Point mutations in a minibinder against ribonuclease VapC

The target is ribonuclease VapC from Pseudomonadota.

Target sequence: MSYLLDANALIALGWPAHEHHERMIRWFRAHARHGWATTAFTQAAFVRVISQPAFSGRPVAVSDIAEVLLRNTAHPKHRMLPMDFGFEHVLGCCTGGLRGHRQVTDAWLLALAVRHGVRLVTFDSGIGQLFATPDERARYLHTPA

Starting binder sequence: MTKEEQKKEGKEILKKLIKKYEESGSKDVLDEFIVEFGKMLIRGFLDDDFIEWAYKQLKELKK

Computed backbone of the complex, before any changes:
């Protein structure tokens, strides 16, 4: 098990109209054999975000979006990672500080990556600010090319 | 079912939606294409030829 996808990476993989879809599918074909993960937060975000008319431009049925998620997470190298820790662990992983309310979900995903010794796959370079050191960022973060 | 049979089935599903869009111009049909393509990405026939073909079709439909 090598990777945990953040919500935007999961959406980019499973939603072909996403701006990063080509980058994410190339990444998936090169790396998925090493194991990739989702969690309750990222799966819920997949369905919720894509169902919003502002995201897709048109209303798409929740049931159709859920079917896309279920089909993609049936991949033999996919695992669901349990969120079996509290906020003390989350804060302990944020060695660079947790400052904004908008960082809380990212901090939790990063703590999940630390707990399981995997890399959080993200297009957001700003998430690295949660770590104090470049060594931590290199160990636990991965940006598709 | 073989990888080639799955690929053929997938292409037929998407080709029907392409034709439906060409006949109607309906954006709802474009959404159906996106959903059906998204459902196929990991179905055990994940190969470059199919993905490149389907993504090219999506780009053409969005024009």
């Amino acid at each position: 098990m090598s990777y945990l996808l953040d919500a935007n990476a999961l959406i980019a993989l499973g939603w072909p109209a996403h701006e990063h879809h080509e980058r994410m599918i190339r990444w998936f074909r090169a790396h998925a054999r090493h194991g990739w993960a989702t969690t309750a937060f990222t799966q819920a975000a997949f369905v919720r975000v894509i169902s919003q008319p502002a995201f897709s431009g048109r209303p798409v049925a929740v049931s159709d979006i859920a079917e896309v998620l279920l089909r993609n997470t049936a991949h033999p190298k996919h695992r669901m990672l349990p969120m079996d820790f509290g906020f003390e662990h989350v804060l302990g992983c944020c060695t660079g500080g947790l400052r904004g309310h908008r960082q809380v979900t990212d901090a939790w995903l990063l703590a999940l990556a630390v707990r399981h010794g995997v890399r959080l796959v993200t297009f957001d370079s700003g998430i690295g600010q949660l770590f104090a050191t470049p060594d931590e960022r290199a160990r636990y973060l991965h940006t598709p090319a | 079912m073989t990888k080639e049979e799955q690929k053929k089935e997938g292409k037929e599903i998407l080709k029907k939606l392409i034709k439906k869009y060409e006949e109607s111009g309906s954006k709802d049909v474009l959404d159906e294409f996106i959903v059906e393509f998204g459902k196929m990405l990991i179905r055990g026939f994940l190969d470059d030829d199919f993905i490149e073909w389907a993504y090219k079709q999506l780009k053409e439909l969005k024009k």

All structures and binding effects described here are computed predictions that have not been tested by experiment.

Variant 1. K39F replaces a lysine in binder helix 2 that lies against target Glu67, Val68 and Arg71. Predicted binding is weakened relative to the parent sequence, the best design so far, which is retained. The variant has no reliable bound pose. A rigid, uncharged ring probably suits this partly charged patch less well than flexible lysine.

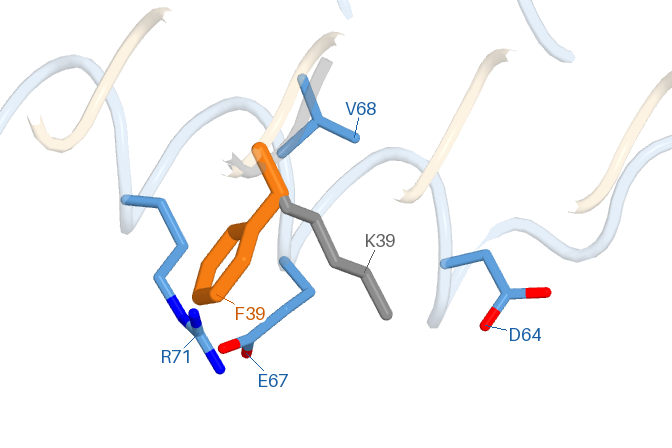
K39F overlaid on the parent's pose, with the old side chain gray, the new one orange, and target Asp64, Glu67, Val68 and Arg71 blue. Here and below, any dashes link polar atoms that lie close in one sampled model; a bond that most other predictions lack is treated as absent in the text.

Variant 2. I34V shortens a helix 2 isoleucine that touches target Trp15 and Ala17. With this mutation, the binder is expected to bind worse. Its placement becomes uncertain, suggesting that the extra carbon of isoleucine helps it reach this target loop.

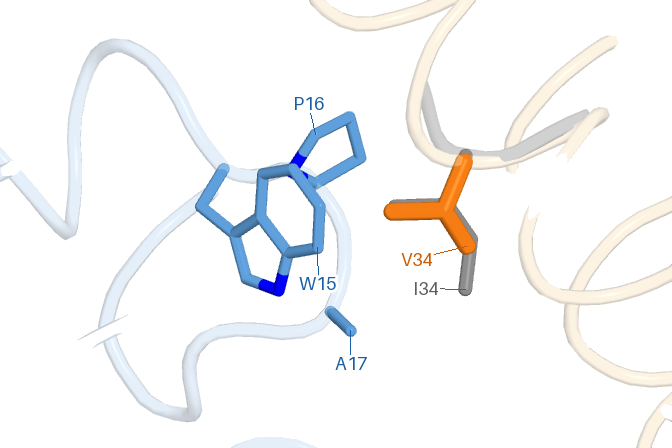
I34V beside target Trp15, Pro16 and Ala17.

Variant 3. K39Q puts a neutral amide in place of the lysine beside target Glu67, Val68 and Arg71. The mutation is predicted to be unfavorable for binding, and no dependable pose emerges. Since both glutamine and phenylalanine fall short, the positive charge may matter near the target's acidic residues.

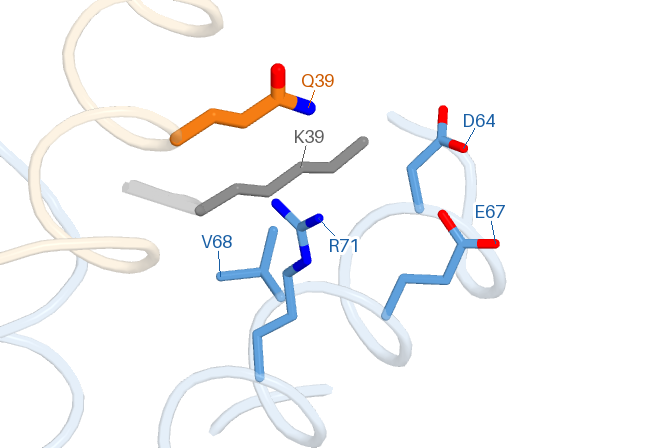
K39Q with target Asp64, Glu67, Val68 and Arg71.

Variant 4. L58Y changes a helix 3 leucine resting on target Pro16. It lowers predicted affinity and leaves the binding geometry unresolved. Aromatic rings often stack well on proline, but tyrosine may be too large for this spot.

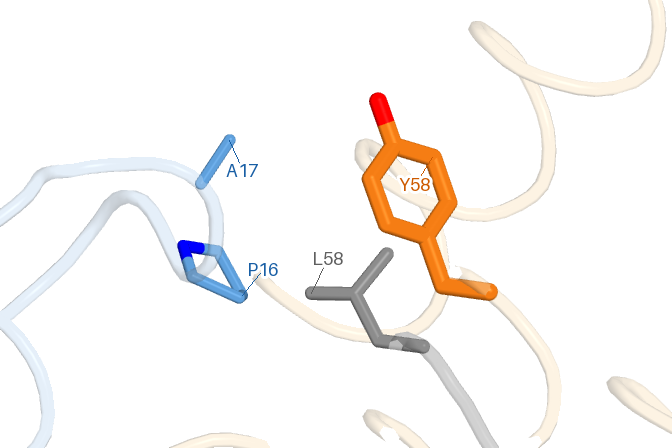
L58Y near target Pro16 and Ala17.

Variant 5. G38I adds a branched side chain in helix 2, where glycine only grazes target Gly14, Pro16, Val68 and Asn72. Modeled binding is weaker than for the parent sequence. The binder cannot be placed with confidence, perhaps because isoleucine holds the helix away from the target.

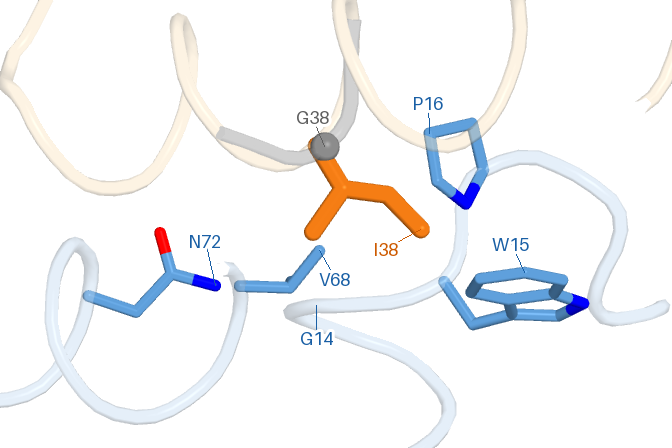
G38I overlaid on the parent's pose, among target Gly14, Trp15, Pro16, Val68 and Asn72.

Variant 6. G38A adds just a methyl group to the same lightly contacting glycine. With alanine in place, the binder is expected to bind better, and this variant becomes the parent sequence. Ala38 settles against target Trp15, Pro16 and Val68, although binder Ile42 loses target Trp36 and binder Lys59 loses its salt bridge to target Glu22. The methyl probably fills a gap too small for isoleucine, and alanine also favors a helix more than glycine does.

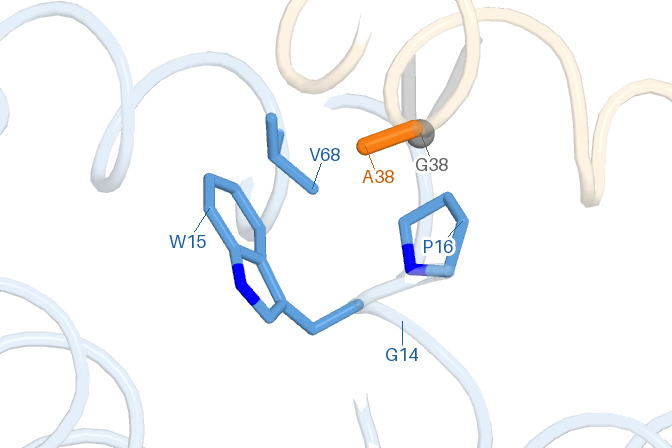
G38A with target Gly14, Trp15, Pro16 and Val68.

Variant 7. D28S removes a helix 2 aspartate that forms a salt bridge with target Arg58. The mutation is predicted to be roughly neutral for binding and is not carried forward. Ser28 makes no lasting target contact, so the bridge appears to contribute little, as is common for exposed ion pairs.

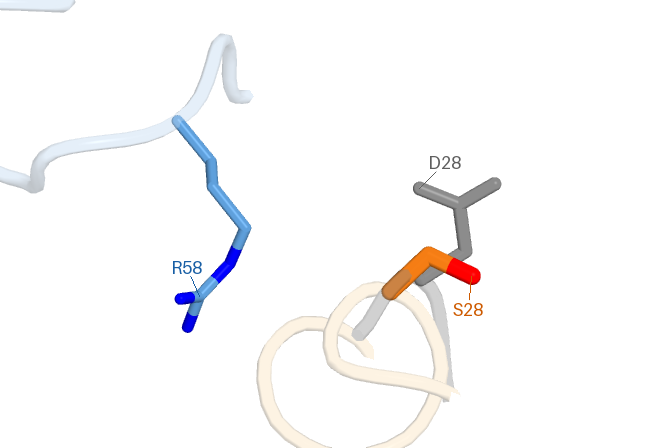
D28S and target Arg58.

Variant 8. L41Y exchanges the leucine at the end of helix 2, which contacts target Pro16, His21 and Ile25. It sharply lowers computed affinity. No convincing pose remains, and the likely difficulty is fitting a broad ring into a space suited to leucine.

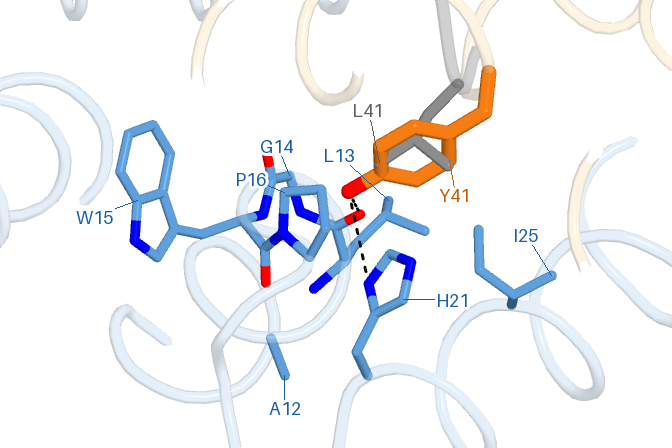
L41Y amid target residues including Leu13, Pro16, His21 and Ile25.

Variant 9. I42Q alters a binder loop residue that sits against target Leu13, Phe28, Asn72 and His75. Predicted binding is weakened relative to the parent sequence, with no well-defined complex. A polar amide is probably a poor partner for the hydrophobic part of this site.

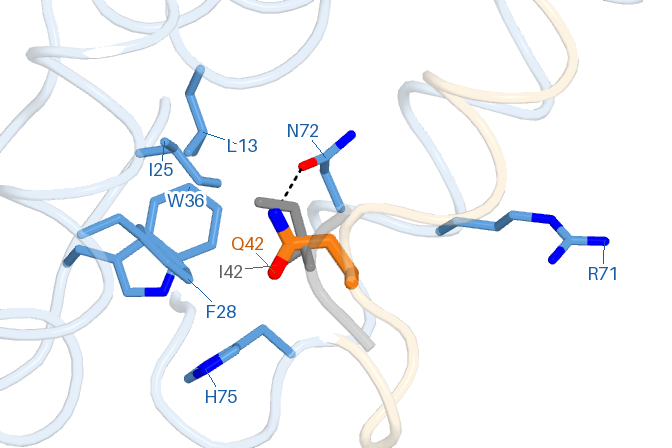
I42Q with target residues including Leu13, Phe28, Asn72 and His75.

Variant 10. F37P substitutes proline for a helix 2 phenylalanine lying on target Pro16. The resulting binder is expected to bind far worse, and its pose is uncertain. Proline removes the aromatic surface and a backbone hydrogen bond donor, so both lost packing and a distorted helix could contribute.

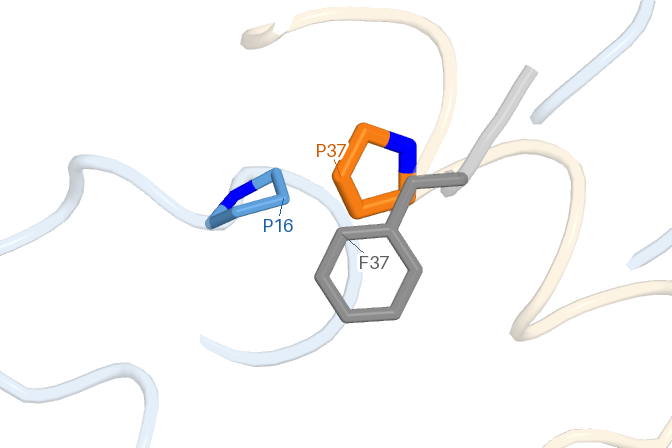
F37P next to target Pro16.

Variant 11. F45L replaces a binder loop phenylalanine that has no persistent target contact. The mutation is predicted to be favorable for binding and joins G38A in the parent sequence. Leu45 merely brushes target Arg71. Elsewhere, binder Tyr55 gains a hydrogen bond to target His21, and binder Ile42 and Lys62 meet target Trp36 and Ala17, respectively. Binder Ala38 loses target Trp15, while binder Leu41 loses target Pro16 and His21. The benefit seems indirect, perhaps arising from a shift in how the binder sits.

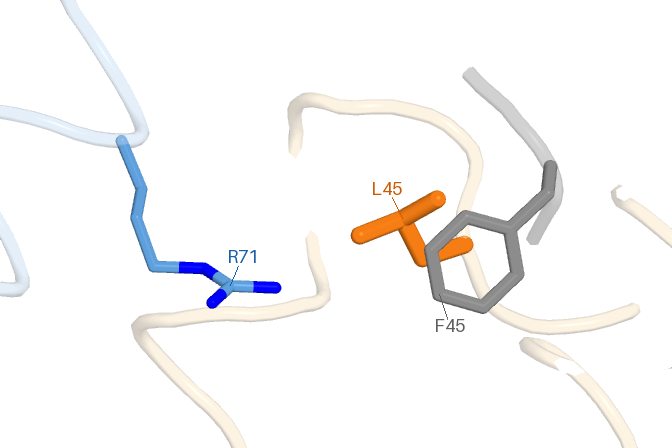
F45L near target Arg71, with the earlier binder overlaid on the new pose.

Variant 12. L41F places phenylalanine where leucine now contacts target Ile25. It greatly reduces predicted affinity, and no reliable pose is found. Because tyrosine behaves similarly, the ring itself is a likelier obstacle than the hydroxyl.

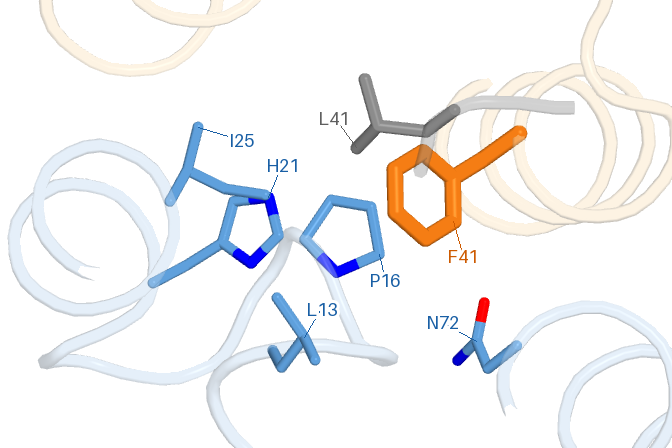
L41F among target Leu13, Pro16, His21, Ile25 and Asn72.

Variant 13. R43A truncates a binder loop arginine that lies along target Arg71, Ala74 and His75 and hydrogen bonds to the Arg71 backbone. Predicted binding is improved relative to the parent sequence, and the mutation is kept. Ala43 only skims target Arg71 and Asn72. Binder Lys39 gains a salt bridge to target Asp64 and binder Ile34 reaches target Ala17, while binder Ile42 and Lys62 lose target Trp36 and Ala17. Removing a long side chain, and with it a positive charge near Arg71, may let helix 2 seat better.

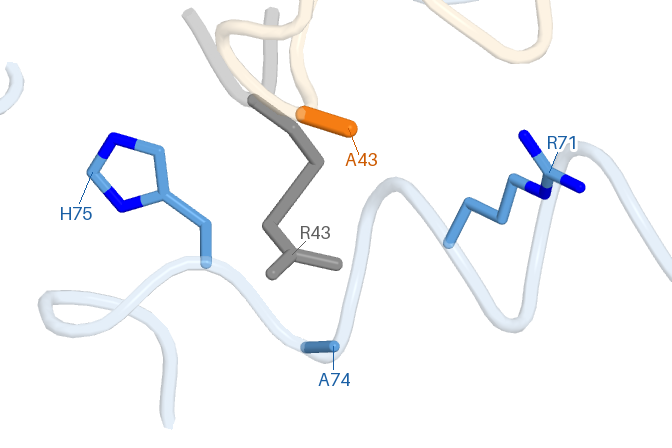
R43A beside target Arg71, Ala74 and His75.

Variant 14. I42V trims the loop isoleucine that now touches target Leu13, Phe28 and Asn72. With valine in place, the binder is expected to bind far worse and has no clear docking position. Together with I42Q, this suggests that the site needs both hydrophobicity and the reach of isoleucine.

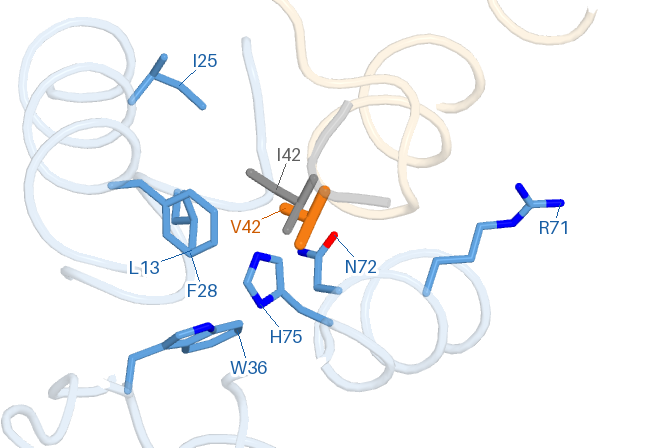
I42V with target residues including Leu13, Phe28, Trp36 and Asn72.

Variant 15. A43E introduces a negative charge where alanine lightly touches target Arg71 and Asn72. The mutation is predicted to be strongly unfavorable for binding. Yet Glu43 forms a salt bridge with target Arg71, and binder Asp28 and Asp48 pair with target Arg58 and Arg29. Binder Ile42 also gains target His75, whereas binder Leu58 loses target Ala17. These contacts do not explain so large a decline.

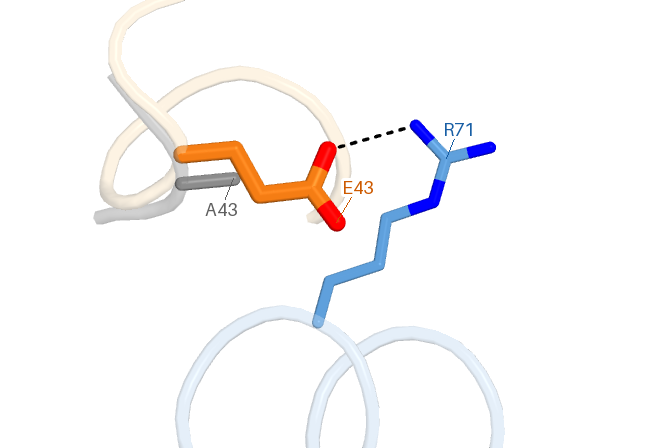
A43E and target Arg71.

Variant 16. A43Q replaces the same alanine, near target Arg71 and Asn72, with an uncharged amide. It lowers modeled affinity. Gln43 lies against Arg71 and hydrogen bonds to its backbone, much as arginine does. Binder Ile42 gains target His75, but binder Lys39 loses its bridge to target Asp64. Alanine outperforms positive, negative and neutral long side chains here, which suggests that small size is its advantage.

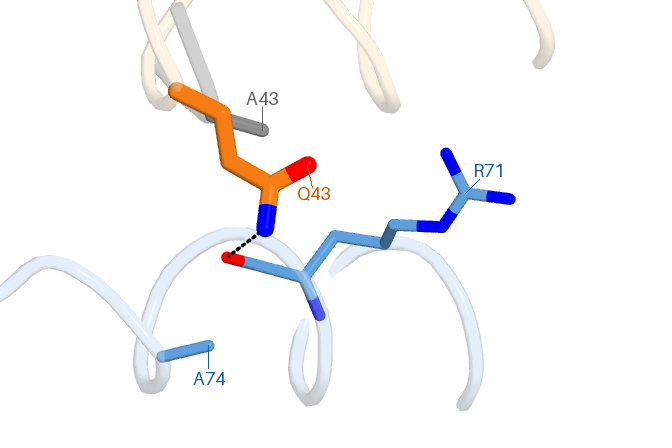
A43Q beside target Arg71 and Ala74.

Variant 17. Y55F removes the hydroxyl from a helix 3 tyrosine that both rests against and hydrogen bonds to target His21. Predicted binding is greatly weakened relative to the parent sequence. Phe55 keeps the ring contact but cannot form the hydrogen bond, pointing to that bond as an important anchor.

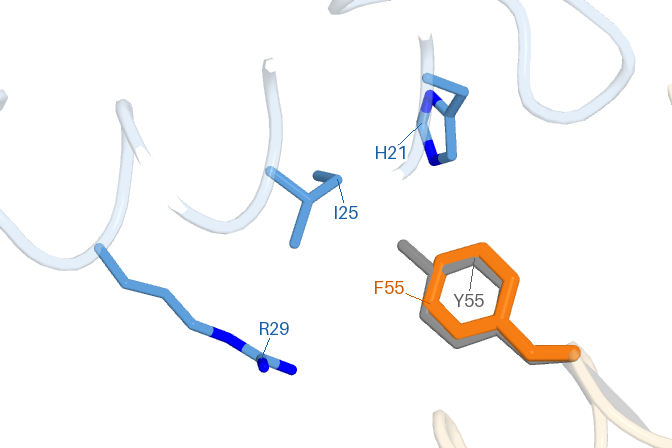
Y55F with target His21, Ile25 and Arg29.

Variant 18. L30V shortens a helix 2 leucine in marginal contact with target Arg58. With this mutation, the binder is expected to bind about the same, so the parent sequence stands. Val30 remains just as marginal, while binder Asp28 gains a salt bridge to Arg58 and binder Leu58 loses target Ala17. The position's place at the interface edge probably explains the tolerance.

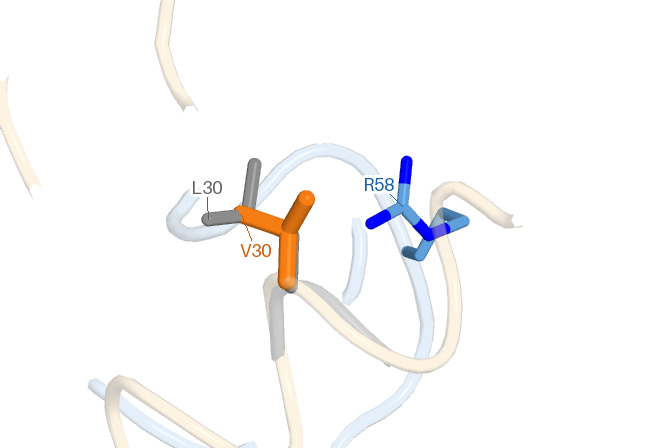
L30V near target Arg58.

The best design combines G38A, F45L and R43A. It is predicted to bind far better than the starting binder, and its interface is modeled with confidence.

Final binder sequence: MTKEEQKKEGKEILKKLIKKYEESGSKDVLDEFIVEFAKMLIAGLLDDDFIEWAYKQLKELKK

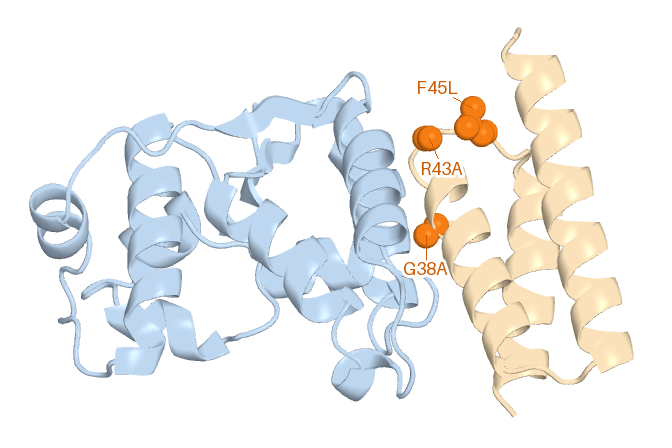
The final complex, with the target pale blue, the binder pale orange, and the side chains changed by G38A, R43A and F45L as orange spheres.

Against this target, the predictions favor closely fitted hydrophobic side chains on binder helix 2 and the following loop. Binder Ile34 and Phe37 cover the target loop from Trp15 to Ala17, and a small Ala38 fits against target Pro16 and Val68. An aliphatic Leu41 meets target Ile25, and Ile42 reaches target Leu13 and Phe28. From helix 3, Leu58 adds packing against target Pro16 and Ala17. The favored polar groups are a positive Lys39 near target Asp64 and Glu67, and the Tyr55 hydroxyl at target His21. In the binder loop, alanine is preferred at position 43 and leucine over phenylalanine at 45, although neither makes much contact.

The predictions disfavor aromatic rings at binder position 41, tyrosine at 58, a bulky residue at 38, proline at 37, shortening either Ile34 or Ile42, and a polar residue at 42. They also disfavor removing the charge at 39 or the hydroxyl at 55, and placing a long side chain at 43, even one that adds a salt bridge.